# Fitting a nanobody to an Alcaligenaceae endonuclease

An arginine stands on a loop of the target, just beyond a helix bearing three valines and a glutamate. Together with neighbouring strands, they form the site considered here, on an endonuclease from Alcaligenaceae.

Target sequence, possibly one domain of the protein: MTEATALTLVLPWPDMRLMPNRKNGRHWGGVQSAKEQARRDGRVVAAVELGRRRFIGGDRVPVKVTFMSPDRRGRDLDNLLACIKPQIDGIAKALGIDDRRFRPLVVDDGVDPAKRGYLKIEVGEL

Starting nanobody: QVQLVETGGGLVQPGGSLRLSCTASGFPFNYLRMNWVRQAPGKGLEWLSSINFLGDEKTYADSVKGRFTISRDNAKNTLYLQMNSLQPDDTAVYFCARGPLSEDIRLFDYWGQGTQVTVSS

Co-folded model of the target and the binder:
């Protein structure tokens, strides 16, 4: 067994330092550190879930992102999606594919009953 | 430096119980699936159980279902296996391993050293 066509991944809730359009000139080094950690998390989690297999996909690799929030507060899904770009980049690198192939992209949300917050990312056959 | 260290093995009488622990370091344990595998004397490796990162999705091999319980404490980076109603056939070296949900243990990339469990009257 050497190939995989789909993976289900779990990643940390997005770091709020990565929210778009910050005007206040806050800790720039903190943002870079948050991006680097998010990219590593995406890469490591995807690599472990892939194991010793190769990921095989066509020209289009479907991705579903579900934000399992830690509470019931309303959140803007497109802002949350923008926060996870580094994690997605890390996943693409681990799978050895260009992230432009991630199509369609489906975004959904839910509430984590354990109130921790996390991302569920399904890559490949949905 | 990924490390997995199993403890809690030992000698137990048939019908007895043991709890195994696996302490993890060097990787984001909180977000990764963990597995238990065993090797009985003279036999191949047998996948036993898997637990997702939250601890809310647990799977078991038929041979241990109902008797063994996998759990985890993410605050302590520790994986557990509670083993009840142990029988001589459960005698084996028990390993924790990092890897995907698969009975094909060759996909698991990091393994502990193992802990011996011996069930004997």
């Amino acid at each position: 067994m050497t190939e995989a066509t789909a993976l289900t991944l779990v990643l940390p809730w997005p770091d709020m330092r990565l929210m778009p359009n910050r005007k206040n000139g806050r800790h720039w080094g903190g943002v870079q550190s948050a991006k680097e950690q998010a990219r590593r998390d995406g890469r490591v989690v995807a690599a472990v879930e892939l194991g010793r297999r190769r990921f095989i996909g066509g020209d289009r690799v479907p991705v579903k992102v579900t934000f399992m929030s830690p509470d019931r507060r309303g959140r803007d899904l497109d802002n949350l999606l923008a926060c996870i770009k580094p994690q997605i980049d890390g996943i693409a690198k681990a799978l050895g594919i260009d992230d432009r192939r991630f199509r369609p992209l489906v975004v959904d949300d839910g509430v984590d009953p354990a109130k921790r917050g996390y991302l569920k990312i399904e890559v490949g056959e949905l | 430096q990924v490390q997995l260290v199993e403890t809690g093995g030992g000698l137990v009488q048939p019908g007895g119980s043991l709890r195994l622990s696996c302490t993890a370091s060097g990787f984001p344990f909180n977000y990764l699936r963990m597995n238990w595998v065993r090797q009985a004397p003279g036999k191949g490796l047998e996948w036993l159980s898997s637990i997702n990162f939250l601890g809310d999705e647990k799977t078991y091999a038929d041979s241990v279902k109902g008797r063994f319980t996998i759990s985890r404490d993410n605050a302590k980076n520790t994986l557990y296996l509670q083993m009840n109603s142990l029988q001589p056939d459960d005698t084996a070296v028990y390993f924790c391993a990092r890897g995907p949900l698969s009975e094909d243990i060759r996909l698991f990339d990091y393994w502990g050293q193992g802990t011996q469990v011996t069930v004997s009257s």

Nothing here is measured; all structures and outcomes are predicted. Residues are numbered sequentially along each chain, not by an antibody scheme. Every swap is made in the binder, and each variant is compared with the reference, the best design so far.

## CDR3 and the target's arginine loop

If we swap in Leu107Asp, does the binder hold onto the target any differently?

Prediction: Yes, it holds on better. Leu107 in CDR3 rests against target Arg53, whereas aspartate forms a salt bridge with target Arg52. Binder Asp104 also gains a bridge to Arg52, and binder Arg106 settles against it. A negative charge appears to suit this basic loop, and the variant becomes the reference.

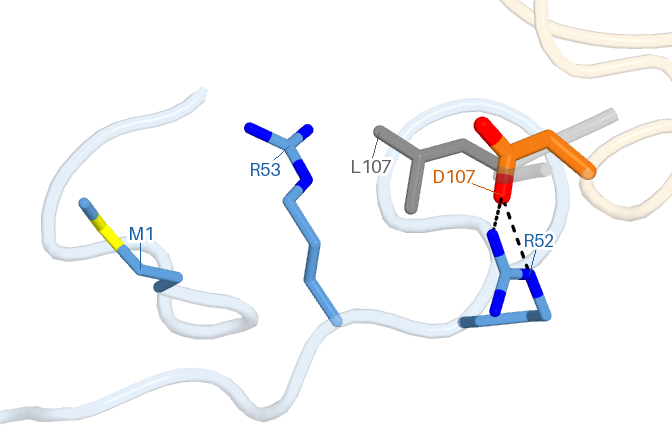
Leu107Asp, with the old side chain in gray, the new one in orange, and target residues including Arg52 and Arg53 in blue. Only one of the repeated predictions is pictured each time, with dashes for its possible hydrogen bonds; the text counts only contacts that most of the models share.

How would Asp107Trp change the binder's engagement with the target?

Prediction: It weakens engagement greatly. Aspartate pairs with target Arg52, but with tryptophan the complex cannot be modelled reliably. Lost charge and added bulk may both contribute, and Asp107 stays.

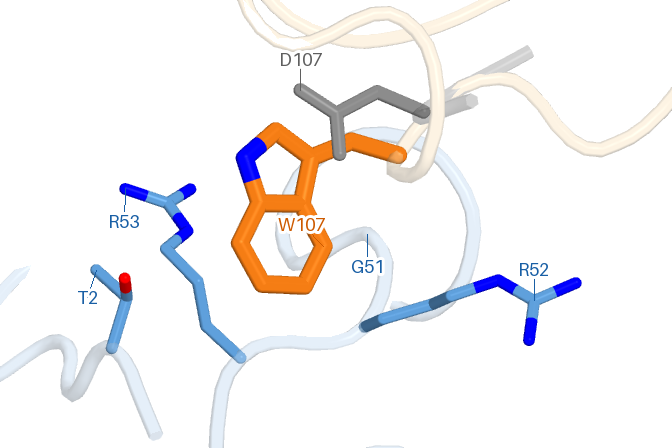
Asp107Trp near target Gly51, Arg52 and Arg53.

## The strand and helix surfaces

Is Phe53Pro expected to increase the binder's affinity for the target?

Prediction: Yes, a large increase is expected. Phe53 in CDR2 touches target strand residues Val10 and Tyr118, while proline touches only Val10. Elsewhere, binder Leu54 gains contact with both, binder Arg33 gains a salt bridge to target Glu49, and binder Tyr31 loses a contact with Tyr118. The compact, rigid ring may let its neighbours seat better. This swap is carried forward.

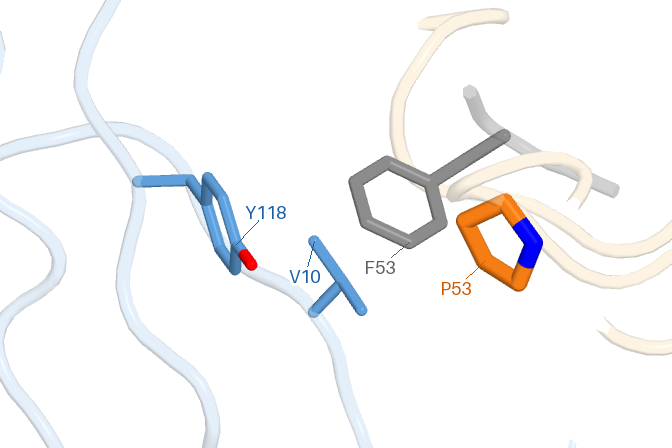
Phe53Pro beside target Val10 and Tyr118.

With Leu32Phe swapped in, does the binder's hold change?

Prediction: Yes, it holds on better. Leu32 in CDR1 lies against Val45 and Val48 of the target helix; phenylalanine keeps both and also reaches Val44. Its broader ring probably covers more of this nonpolar patch. Phe32 joins Pro53 and Asp107 in the reference.

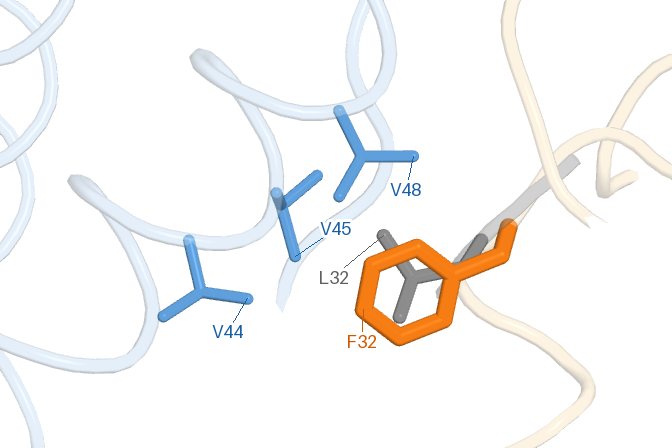
Leu32Phe with target Val44, Val45 and Val48.

## Along CDR3

How would Arg106Glu change engagement with the target?

Prediction: It leaves engagement about the same. Binder Arg106 leans on target Arg52, bringing two positive charges close together. Glutamate keeps the contact and removes that repulsion, but forms no salt bridge. Charge seems to matter little here, and the reference keeps Arg106.

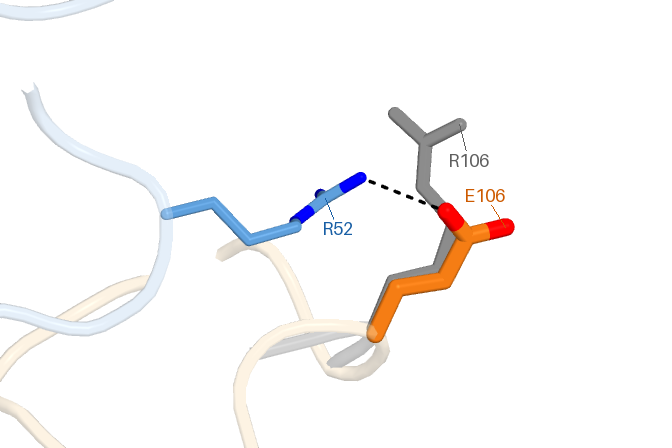
Arg106Glu next to target Arg52.

Should we expect Asp104Trp to raise affinity?

Prediction: No; a large decrease is expected. In the current reference, Asp104 only grazes target Arg52, yet the tryptophan variant has no dependable binding arrangement. So slight a contact does not explain the loss; perhaps the large ring disturbs the shape of CDR3.

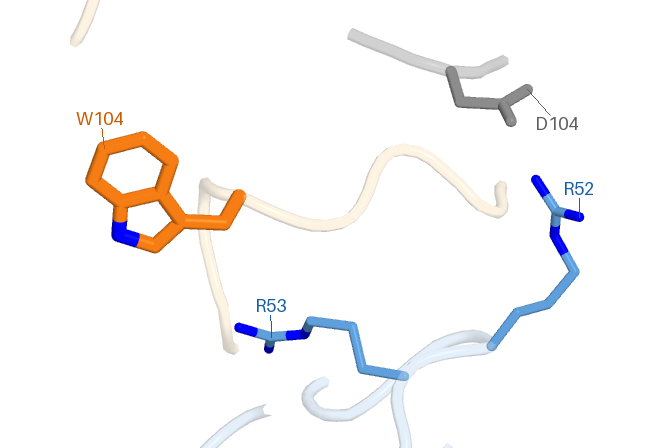
Asp104Trp laid onto the reference pose, with target Arg52 and Arg53.

If we swap in Arg106Trp, does the binder hold on any differently?

Prediction: Yes, it loses much of its hold. Where arginine lies against target Arg52, tryptophan leaves the binder's placement uncertain. Since glutamate is tolerated here, the rigid bulk of the ring is a likelier cause than the missing positive charge.

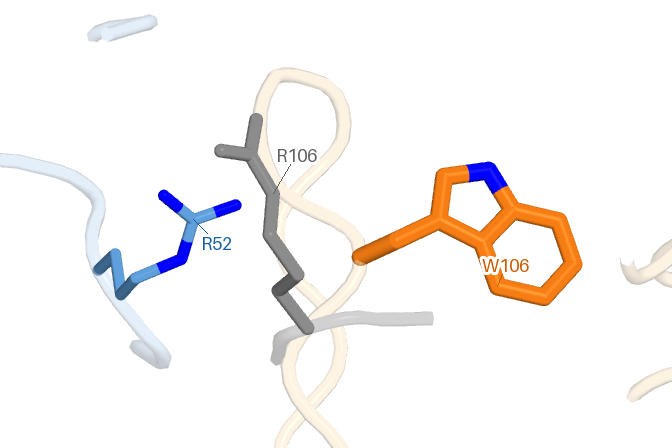
Arg106Trp overlaid on the reference pose beside target Arg52.

What would Pro100Val do to the binder's engagement?

Prediction: It weakens engagement sharply. Pro100 sits against target Glu49 and Gly51, where the helix gives way to the loop, and no trustworthy complex emerges with valine. The two residues are similar in size, which suggests that proline's ring shape or its restraint on the backbone matters.

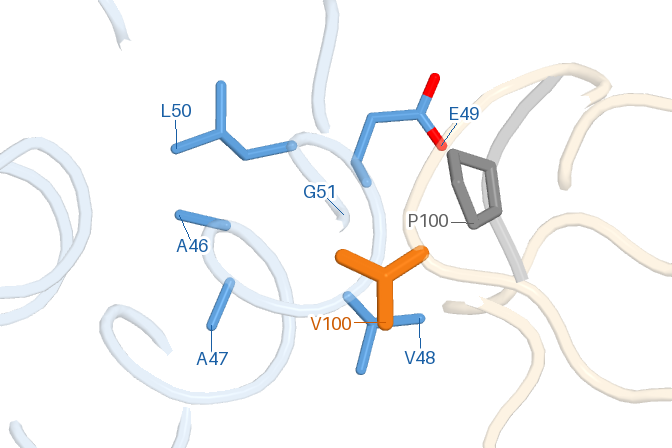
Pro100Val laid onto the reference pose, along target Ala46 through Gly51.

## CDR1 and CDR2 against the nonpolar surface

Is Phe32Gln expected to increase affinity?

Prediction: No; a steep drop is expected. Phenylalanine covers target Val44, Val45 and Val48, while glutamine merely brushes Val44 and Val48. Binder Asp107 also loses a hydrogen bond to the backbone of target Arg52. A polar amide seems a poor match for valines, which can pack closely with leucine or phenylalanine.

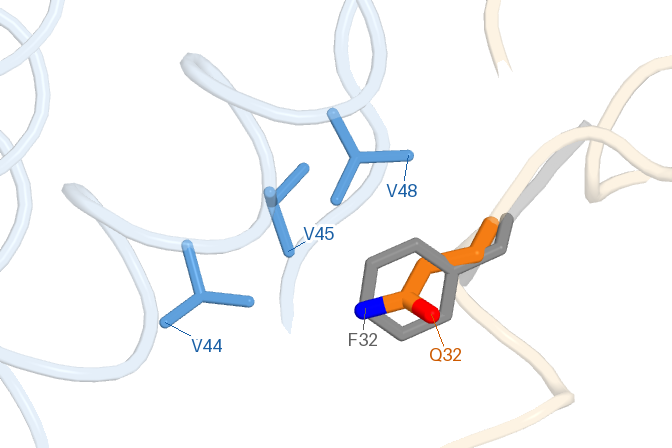
Phe32Gln with target Val44, Val45 and Val48.

Does swapping in Leu54Arg alter the binder's hold?

Prediction: Yes, the hold is far weaker. Leu54 in CDR2 nestles against target Val10 and Tyr118, but the arginine variant cannot be placed with confidence. A long, charged side chain is probably costly to bury on this largely nonpolar surface.

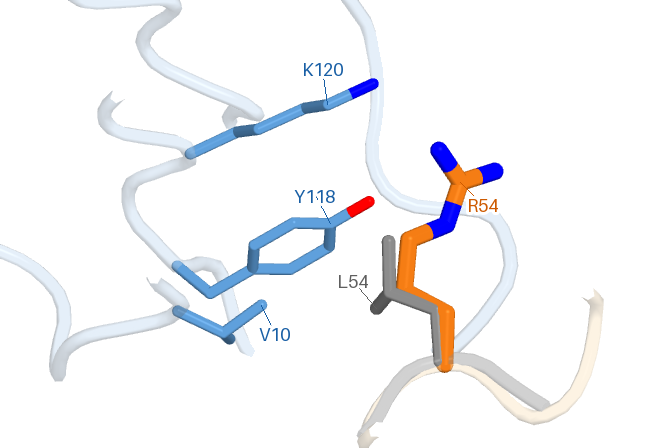
Leu54Arg overlaid on the reference pose, with target Val10, Tyr118 and Lys120.

How would Tyr31His affect engagement?

Prediction: It weakens engagement greatly. Tyr31 in CDR1 lies along target Val10, Leu11 and Pro12. Histidine keeps these contacts and even adds a hydrogen bond to the Val10 backbone, so the contacts do not account for the loss. Its smaller, more polar ring may cover this stretch less well.

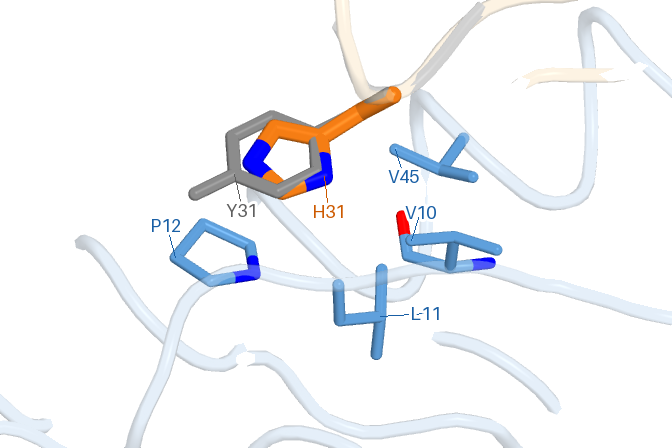
Tyr31His near target Val10, Leu11, Pro12 and Val45.

Is Pro53Phe expected to improve affinity?

Prediction: No; a large decrease is expected. Proline meets only target Val10, while the restored phenylalanine spreads across Thr8, Leu9 and Val10. Touching more of the target need not mean fitting better: as the opposite swap suggests, the large ring may keep the surrounding loops from seating well.

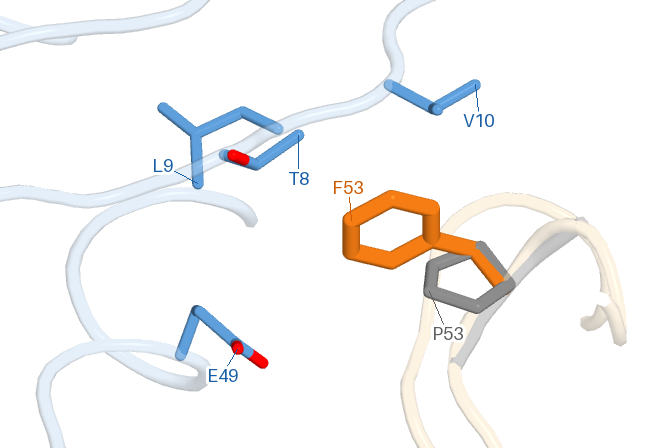
Pro53Phe with target Thr8, Leu9, Val10 and Glu49.

If we swap in Pro53Trp, does the binder hold on differently?

Prediction: Yes, it holds far less well. Proline's contact with target Val10 gives way to a complex too uncertain to interpret. With both aromatic residues faring poorly, this position appears to favor proline's small size, its backbone geometry, or both.

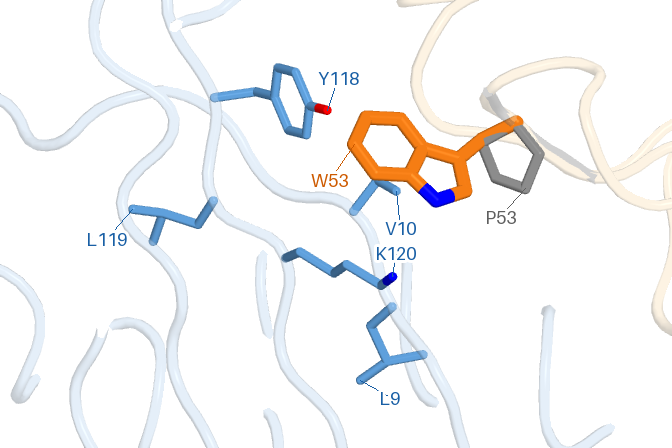
Pro53Trp laid onto the reference pose, near target Leu9, Val10 and Tyr118 through Lys120.

## Around target Glu49, Val48 and Pro12

How would Arg33Asn change the binder's engagement?

Prediction: Engagement becomes much weaker. Arg33 in CDR1 forms a salt bridge with target Glu49, which asparagine replaces with a hydrogen bond. Binder Leu54, Pro100 and Asp107 also lose their packing against target Val10, Gly51 and Arg52, respectively. Arginine's charge and reach may help align the wider interface.

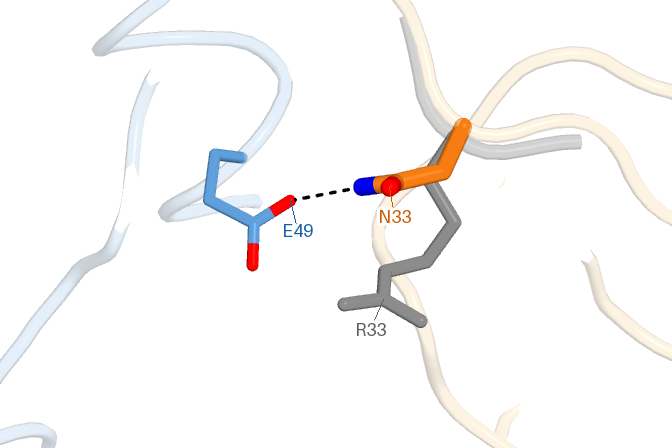
Arg33Asn beside target Glu49.

Should Gly99Trp be expected to increase affinity?

Prediction: No; a large fall is expected. Gly99 in CDR3 only skims target Val48, and tryptophan yields no reliable placement. There may be no room for a large side chain, or the loop may need a backbone bend that glycine adopts easily.

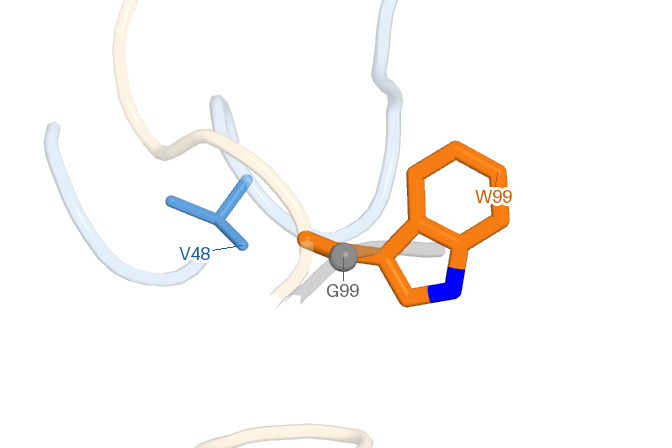
Gly99Trp overlaid on the reference pose beside target Val48.

With Tyr31Phe swapped in, does the binder hold the target any differently?

Prediction: Not really; it holds about as before. Both rings lie along target Val10, Leu11 and Pro12, so tyrosine's hydroxyl seems dispensable. Taken with the histidine variant, this points to the nonpolar, six-membered ring as the useful feature. The reference keeps Tyr31.

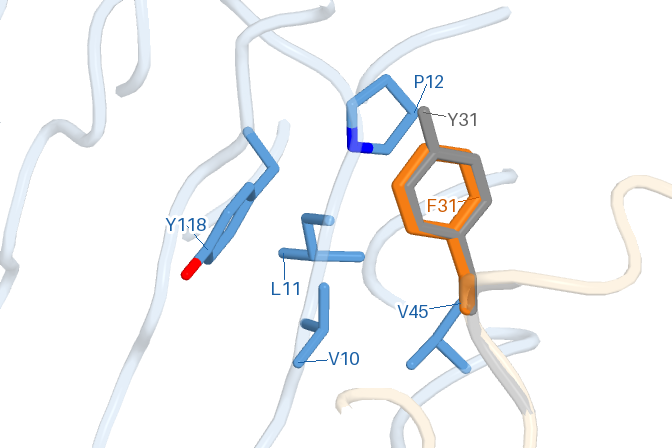
Tyr31Phe with target Val10, Leu11, Pro12, Val45 and Tyr118.

## The whole interface

The best design in the series carries Leu32Phe, Phe53Pro and Leu107Asp. It is predicted to bind far better than the starting nanobody, and its interface is modelled with confidence.

Its sequence: QVQLVETGGGLVQPGGSLRLSCTASGFPFNYFRMNWVRQAPGKGLEWLSSINPLGDEKTYADSVKGRFTISRDNAKNTLYLQMNSLQPDDTAVYFCARGPLSEDIRDFDYWGQGTQVTVSS

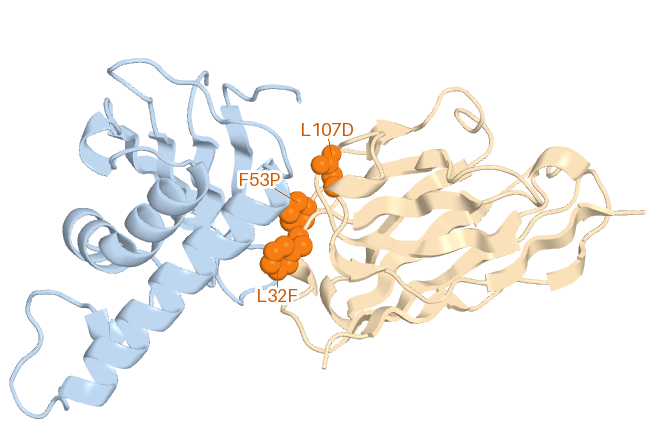
The final complex, with the target in pale blue, the binder in pale orange, and side chains that differ from the start as orange spheres.

The predictions favor a binder that combines nonpolar packing with well-placed opposite charges. Target Val10, Leu11 and Pro12 suit tyrosine or phenylalanine at binder position 31, and the target's helix valines suit phenylalanine at 32. Against the target strands, a compact Pro53 and a nonpolar Leu54 are preferred. Binder Arg33 supplies a positive partner for target Glu49, and binder Asp107 a negative one for target Arg52.

In the binder's CDR3, the predictions also favor keeping Gly99, Pro100 and Asp104, while position 106 accepts arginine or glutamate. They argue against histidine at 31, glutamine at 32, asparagine at 33, arginine at 54 and valine at 100. Bulk needs the same care: they disfavor large aromatic rings at 53 and tryptophan at 99, 104, 106 or 107.